The binder covered a patch of the YiiD C-terminal domain-containing protein from Neisseria sp. where a helix lies beside a set of strands. Every structure and binding outcome described here was computed, and none was measured.

Target sequence: MTPQELQHFLHTHIPATAALQLEVTACNGGSVGMNMPHAPNRNHKNTVFGGSISLAATTCGWAAAHLLCPEAQGNIVIQESRFRYLQPALNGLQLTAETPSEEETAAFRTMLAETGKGKISLKVNVFSDGLPVAVMQGRYVALAAKD

Starting design, an 80-residue minibinder: MSVMSKFKKLFKVARPIVKAYRQGKEISEENKAELRQAVKELKDEGFSVKEIILAVDEEYPDDTAAQFLAVYKNMKKAAQ

Backbone model:
Amino acid sequence: MTPQELQHFLHTHIPATAALQLEVTACNGGSVGMNMPHAPNRNHKNTVFGGSISLAATTCGWAAAHLLCPEAQGNIVIQESRFRYLQPALNGLQLTAETPSEEETAAFRTMLAETGKGKISLKVNVFSDGLPVAVMQGRYVALAAKD
Amino acid sequence: MSVMSKFKKLFKVARPIVKAYRQGKEISEENKAELRQAVKELKDEGFSVKEIILAVDEEYPDDTAAQFLAVYKNMKKAAQ
Repeated sequence: MTPQELQHFLHTHIPATAALQLEVTACNGGSVGMNMPHAPNRNHKNTVFGGSISLAATTCGWAAAHLLCPEAQGNIVIQESRFRYLQPALNGLQLTAETPSEEETAAFRTMLAETGKGKISLKVNVFSDGLPVAVMQGRYVALAAKD
Repeated sequence: MSVMSKFKKLFKVARPIVKAYRQGKEISEENKAELRQAVKELKDEGFSVKEIILAVDEEYPDDTAAQFLAVYKNMKKAAQ
């Protein structure tokens, strides 16, 4: 799946991502990179709105889980997220979902196959102008199709 | 020992082992034996591996159950 294909999928099925002009810049296995422009996401202080940061980071982690576990067929929800806002973002954002280990990925997929429910914790780093502005840790749950 | 006590024993053993596994640390043969015994006791009560893993997932809402399953399967392969 190319970044452009993933971006189109996200914009189509999660219209809020289109409103934020969220862009997919990389997707390789569970490694996902995204950009988000400042202008549609500014707040009254002309920094990036925290709600847009959380939406973008949550989406970035969701996309990573989807690429790691295609057999879940997008039946993936976030169960819990934890955000740390480190400093204001004055320009557009660059977001990266860290690639989990092969062992963590296998554990996620094996639990789904063996029990019908798989879990993985993913980390998303958020930068603006090369500075860390936020970190999100999200727990994603995949559910098997009914059998 | 009650079924509940056997699950509590499992939970006490499983969490430290999964934590060590996550950190890439070697799991002692004593800890492996304790985990095998705790799982065996529940299987002797009639619980499937699926039921045991889902009980771990209920006890620990994070991804502990996924890592526990991975550790348990690796230990079974090594024992064969």

Each trial made one or more swaps in the template, the best design up to that point, and was compared with it. The first template was the starting design, which had no reliable placement on the target.

Trial 1 made D57R/D63Y, and modelled binding moved downward relative to the template. The swaps replaced acidic side chains in the binder's third helix and the following loop with a basic and an aromatic one. Neither design docked convincingly, so no contacts could explain the drop, and the pair was discarded.

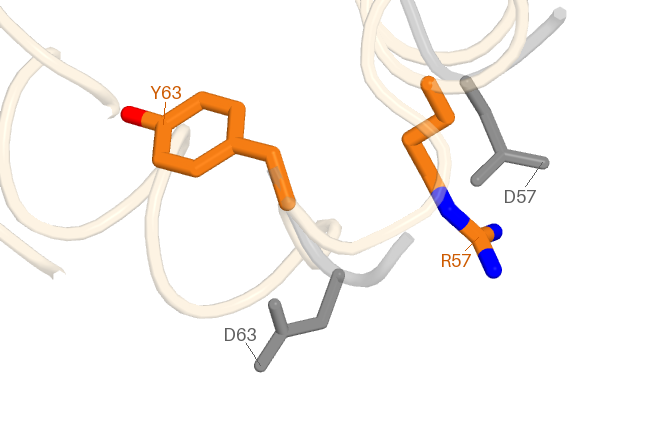
D57R/D63Y, with no target residue near enough to draw; close-ups show old side chains in gray, new ones in orange and target residues in blue. In every panel, a dashed line is a polar contact in that particular model; the description keeps to bonds found in a majority of the models.

Trial 2, F68L, was predicted to enhance affinity. The binder now settled into a defined pose, although the new leucine in its fourth helix made no consistent contact with the target. The smaller side chain may have helped that helix sit properly, but the contacts did not show how. This variant became the template.

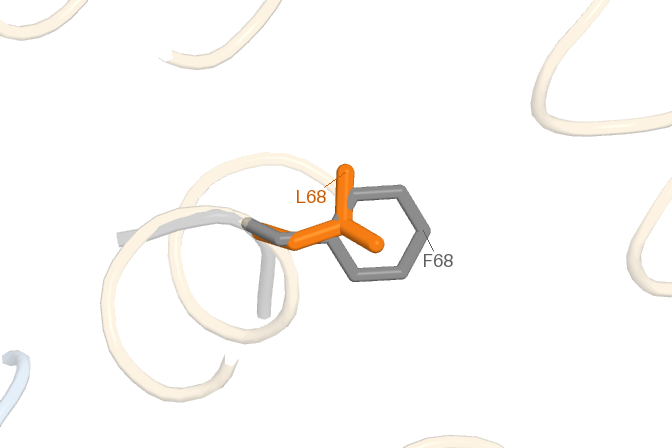
F68L, with no target residue close enough to show.

In trial 3, the binder bearing A65M/L69Y was predicted to engage the target far less tightly than the template. In the fourth helix, A65 had rested against target M111, and L69 against target T110, M111 and E114. The variant had no dependable pose and was dropped. Either larger side chain could have crowded this close fit between helices.

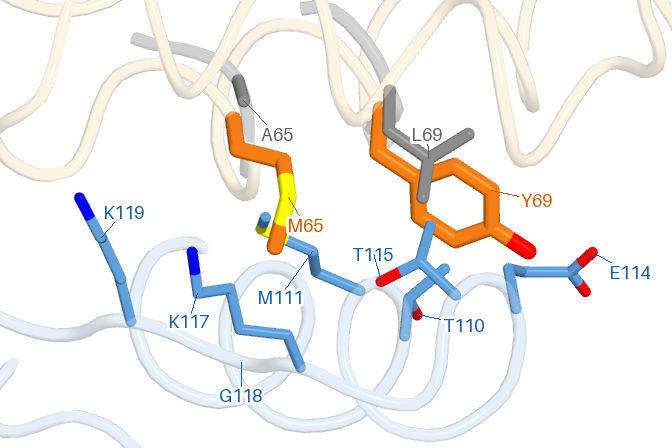
A65M/L69Y with target T110, M111, E114 and their neighbors.

Under E59V, in trial 4, computed affinity went down. E59, in the binder's third helix, had no lasting target contact, so the interface did not explain why the pose became uncertain. Valine suits helices less well than glutamate, which may have mattered. The template was kept.

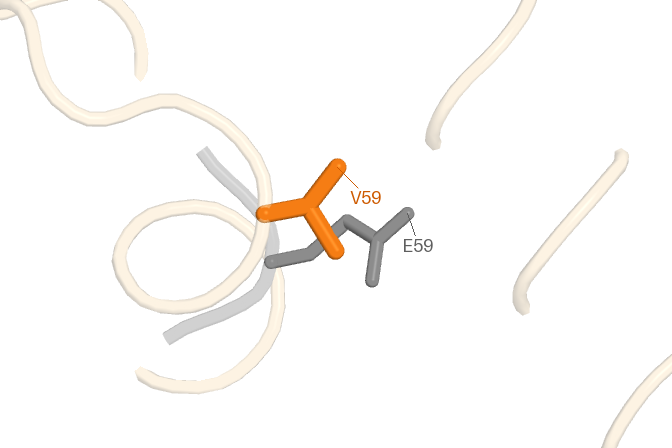
E59V, with no target residue within drawing range.

In the A65G variant of trial 5, predicted binding was much weaker than in the template. Glycine removed the methyl group that had touched target M111, and no clear pose remained. Lost nonpolar packing and a more flexible helix were both plausible causes. Alanine stayed.

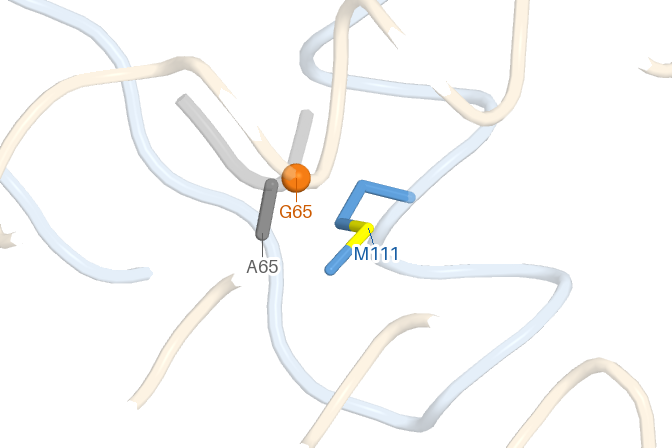
A65G beside target M111.

Trial 6 made K73I, and per the model, binding declined. K73, in the binder's fourth helix, had lain against target T110 and formed a salt bridge with target E114. Isoleucine cannot pair with a charge, and the variant did not dock reliably. The lysine seemed useful in this template and was retained.

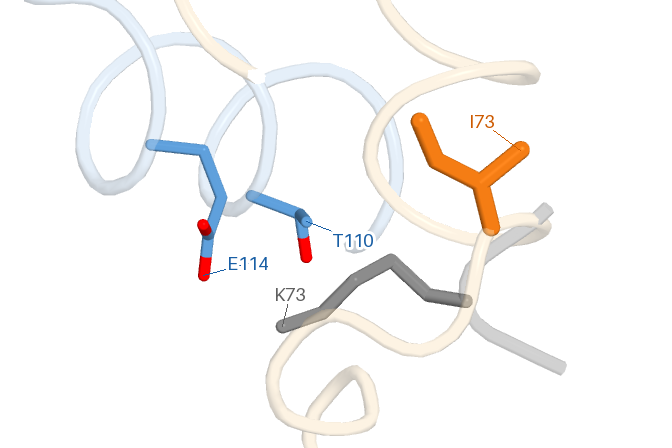
K73I with target T110 and E114.

Trial 7, D62Y/K73R, was predicted to reduce affinity sharply. D62, in the loop between the binder's third and fourth helices, had only grazed target K119 and R139. Tyrosine put a bulky, neutral ring near those basic residues, while arginine preserved the charge that had paired position 73 with target E114. The pose became unreliable, neither swap could be singled out, and both were rejected.

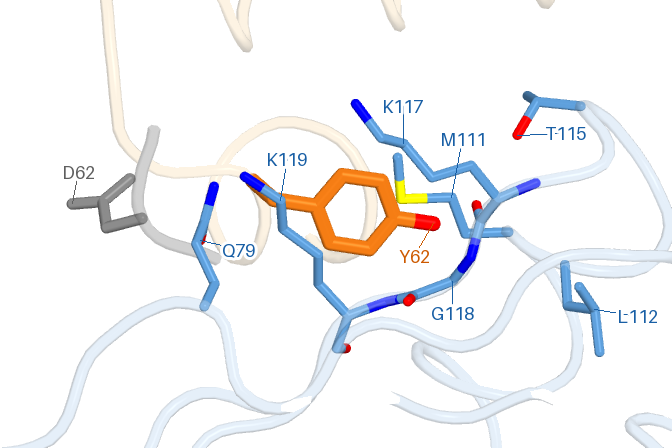
D62Y near target Q79, K117 and K119, among others.

In trial 8, the binder carrying L54K/D57R was expected to hold the target much less tightly than the template. In the third helix, L54 had packed against target T115 and K117. D57 had touched target M111 and K119 and formed salt bridges with target K117 and K119. Positive charges facing those lysines probably turned attraction into repulsion. The variant found no settled pose and was set aside.

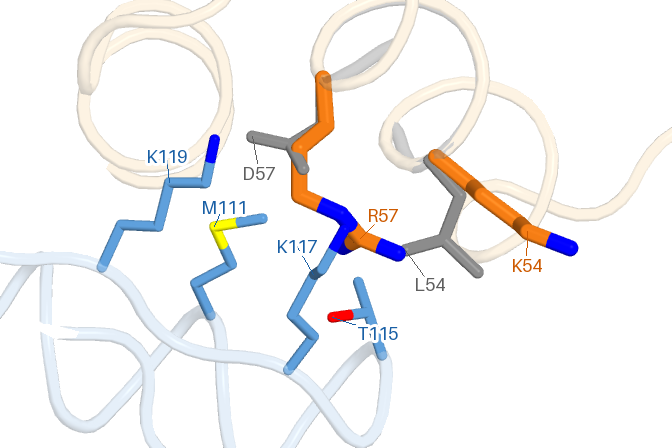
L54K/D57R with target M111, T115, K117 and K119.

Under P61D/A65S, in trial 9, modelled affinity fell steeply. The backbone of P61, in the binder's loop, had accepted a hydrogen bond from target K119, and A65 had met target M111. Losing proline may have loosened the loop, while serine brought a polar group to a nonpolar contact. No convincing pose survived, and the template stood.

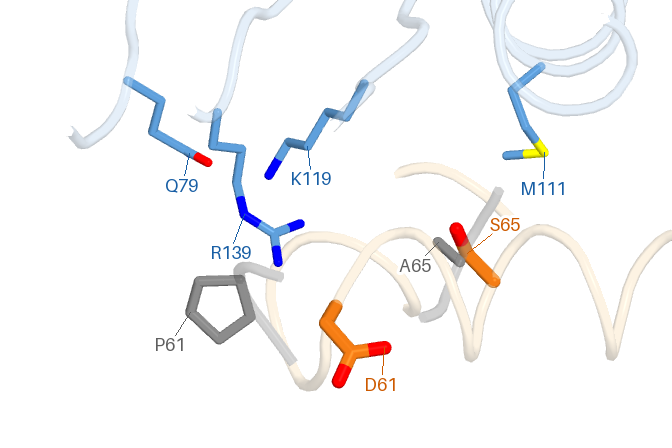
P61D/A65S with target Q79, M111, K119 and R139.

In the P61E/D62E variant of trial 10, the computed association was far weaker than in the template. Extra negative charge might have suited target K119 and R139, yet the pose that held the P61 hydrogen bond and the light D62 contacts was no longer supported. Loop shape perhaps mattered more than net charge. Neither swap was kept.

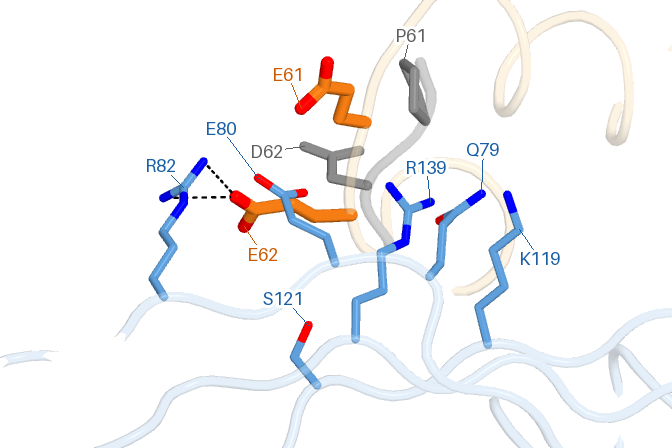
P61E/D62E with target E80, K119, R139 and nearby residues.

Trial 11 made L54A/A66L, and predicted binding moved far downward. One swap shortened the leucine that had met target T115 and K117. The other enlarged a fourth-helix alanine that had nestled against target A107 and M111. A gap at the first site or crowding at the second could explain the uncertain docking, and the pair was discarded.

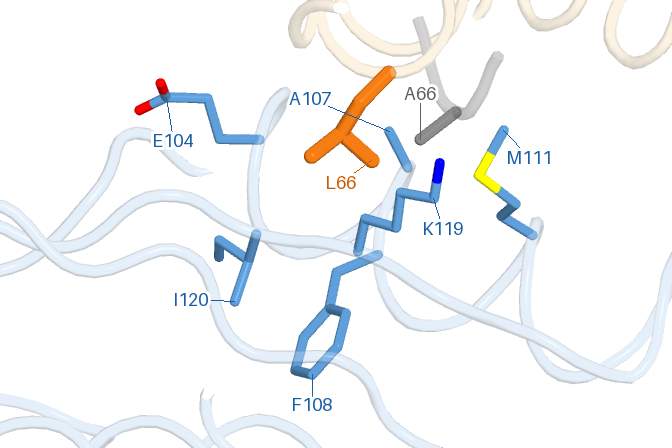
A66L with target E104, A107, F108, M111 and their neighbors.

Trial 12, D57N/L69V, came out as strongly affinity-reducing in the prediction. Asparagine kept the size of D57 but lacked the charge for its salt bridges to target K117 and K119. Valine offered less reach than L69 toward target T110, M111 and E114. Either loss could have cost the variant its defined pose, and the template was unchanged.

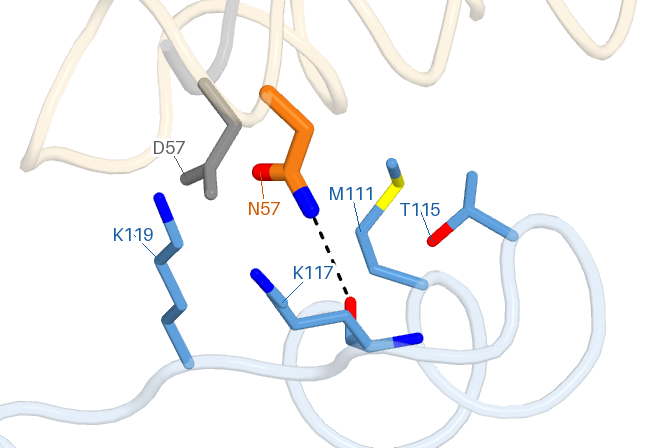
D57N with target M111, T115, K117 and K119.

In trial 13, the binder bearing P16A/K73F was predicted to engage the target far more tightly than the template. Position 16, in the first helix, had no stable target contact in either form, though removing proline may have steadied that helix. F73 gave up the lysine's salt bridge to target E114 and lay along target E103, A106, A107 and T110, a stretch whose alanines could suit a nonpolar ring.

Elsewhere, binder Y21 gained packing and a hydrogen bond with target E104, and binder K50 moved from target T115 to E114. Binder D57 lost its packing against target K119, as did binder A66 against target A107. The gain could not be assigned to either swap, and both entered the template.

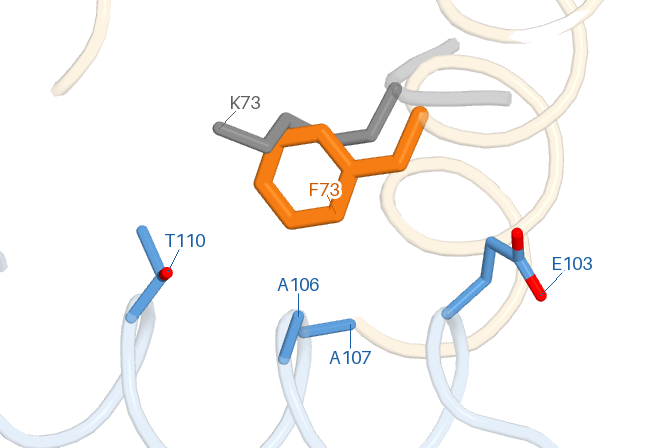
K73F with target E103, A106, A107 and T110.

Under A38L/E59V, in trial 14, expected affinity dropped a long way. Neither A38, in the binder's second helix, nor E59 had been in regular contact with the target, so the loss of a clear pose had no direct explanation. E59V had already fared poorly alone, and a disturbance of the binder's own fold was possible. Both were rejected.

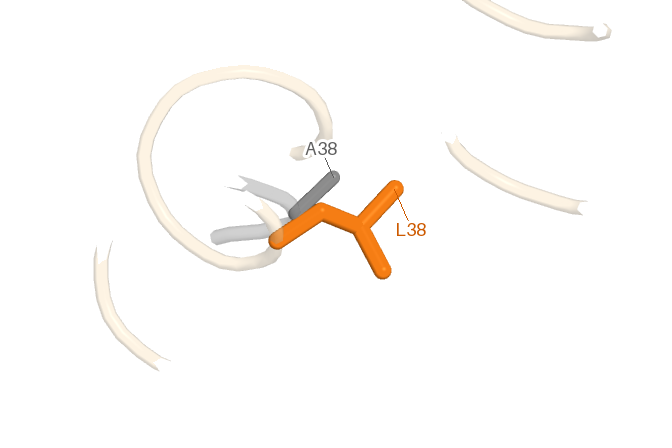
A38L, with no target residue near enough to draw.

In the P61D/A70V variant of trial 15, modelled binding was much weaker than in the template. The loop again lost the proline whose backbone bonded to target K119. Branched valine replaced a fourth-helix alanine that had sat against target E103 and E104, where room may have been short. The docking became doubtful, and the pair was dropped.

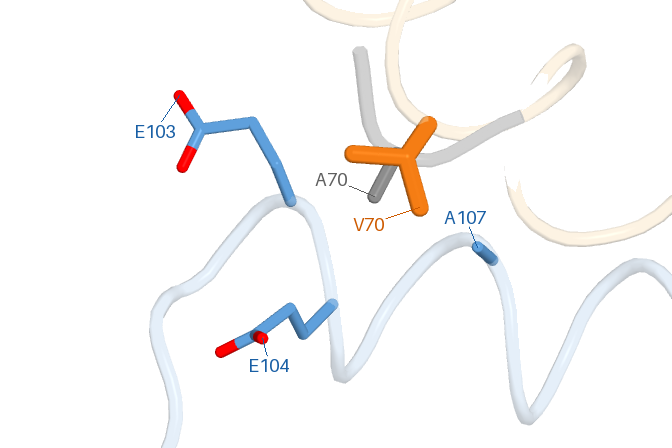
A70V with target E103, E104 and A107.

Trial 16 made F7L/N74E, and per the model, binding moved upward. Position 7, in the first helix, had no persistent target contact before or after. E74, in the fourth helix, touched target E103 as the asparagine had, but now placed like charges close together, which would ordinarily be unfavorable. Binder D62 gained packing against target R139. These contacts did not clearly account for the improvement, and both swaps joined the template.

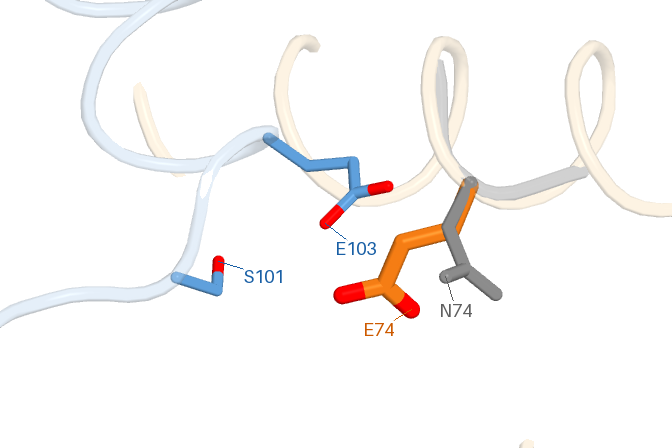
N74E with target S101 and E103.

Trial 17, I52M/F73I, was predicted to be affinity-enhancing. Position 52, in the third helix, made no regular target contact in either form, and I73 kept none of the phenylalanine's contacts. The pose shifted: binder Y21 left target E104 to hydrogen-bond with E103, binder K50 regained target T115, and binder L54 traded target T115 for K117. The benefit may have come from this reseating, and both swaps were kept. Isoleucine at 73 had fared worse in trial 6, so its effect apparently depended on the surrounding design.

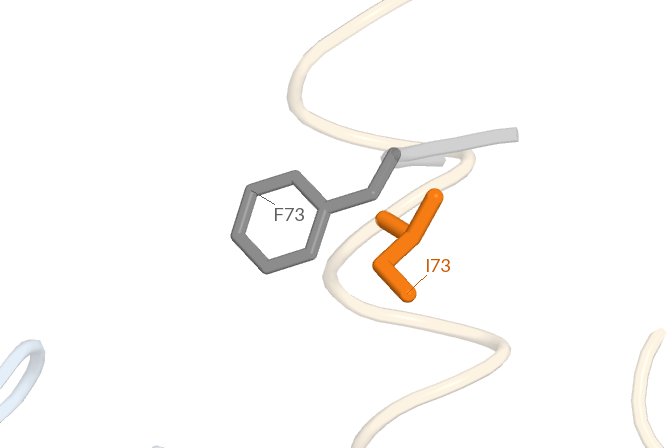
F73I, with no target residue close enough to show.

That variant was the best overall. It carried F7L/P16A/I52M/F68L/K73I/N74E, had a confidently modelled interface, and was predicted to bind far better than the starting design.

Final design: MSVMSKLKKLFKVARAIVKAYRQGKEISEENKAELRQAVKELKDEGFSVKEMILAVDEEYPDDTAAQLLAVYIEMKKAAQ

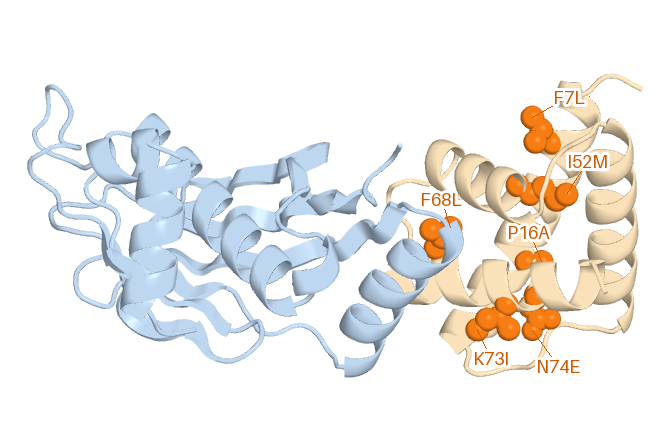
The final complex, with the target in pale blue, the binder in pale orange and side chains that differ from the start as orange spheres.

For this target, the predictions favored a nonpolar center with matched charges around it. Binder I53, L68, L69 and Y72 gathered around target M111, while the small A65 and A66 sat close to target A107 and E103, respectively. On the basic side, they favored an acid at binder position 57 for target K117 and K119, with L54 alongside. The loop kept P61 and D63 for backbone hydrogen bonds to target K119, and D62 for a salt bridge to target R139, despite the nearby target E80. The acidic helix residues took polar partners: target E103 bonded with binder Y21, target E104 with binder T64 and the backbone of A65 and A66, and target E114 with binder Y72 and K76.

The predictions disfavored glycine at binder position 65 and valine at 59. With less certainty, since these swaps came in pairs, they also disfavored removing the charge at 57, replacing P61 or D62, changing the leucines at 54 and 69, and enlarging the alanines at 65, 66 and 70. Position 73 had no fixed requirement, and since several retained swaps lay outside the interface, changes that may affect how the binder folds and sits deserved attention too.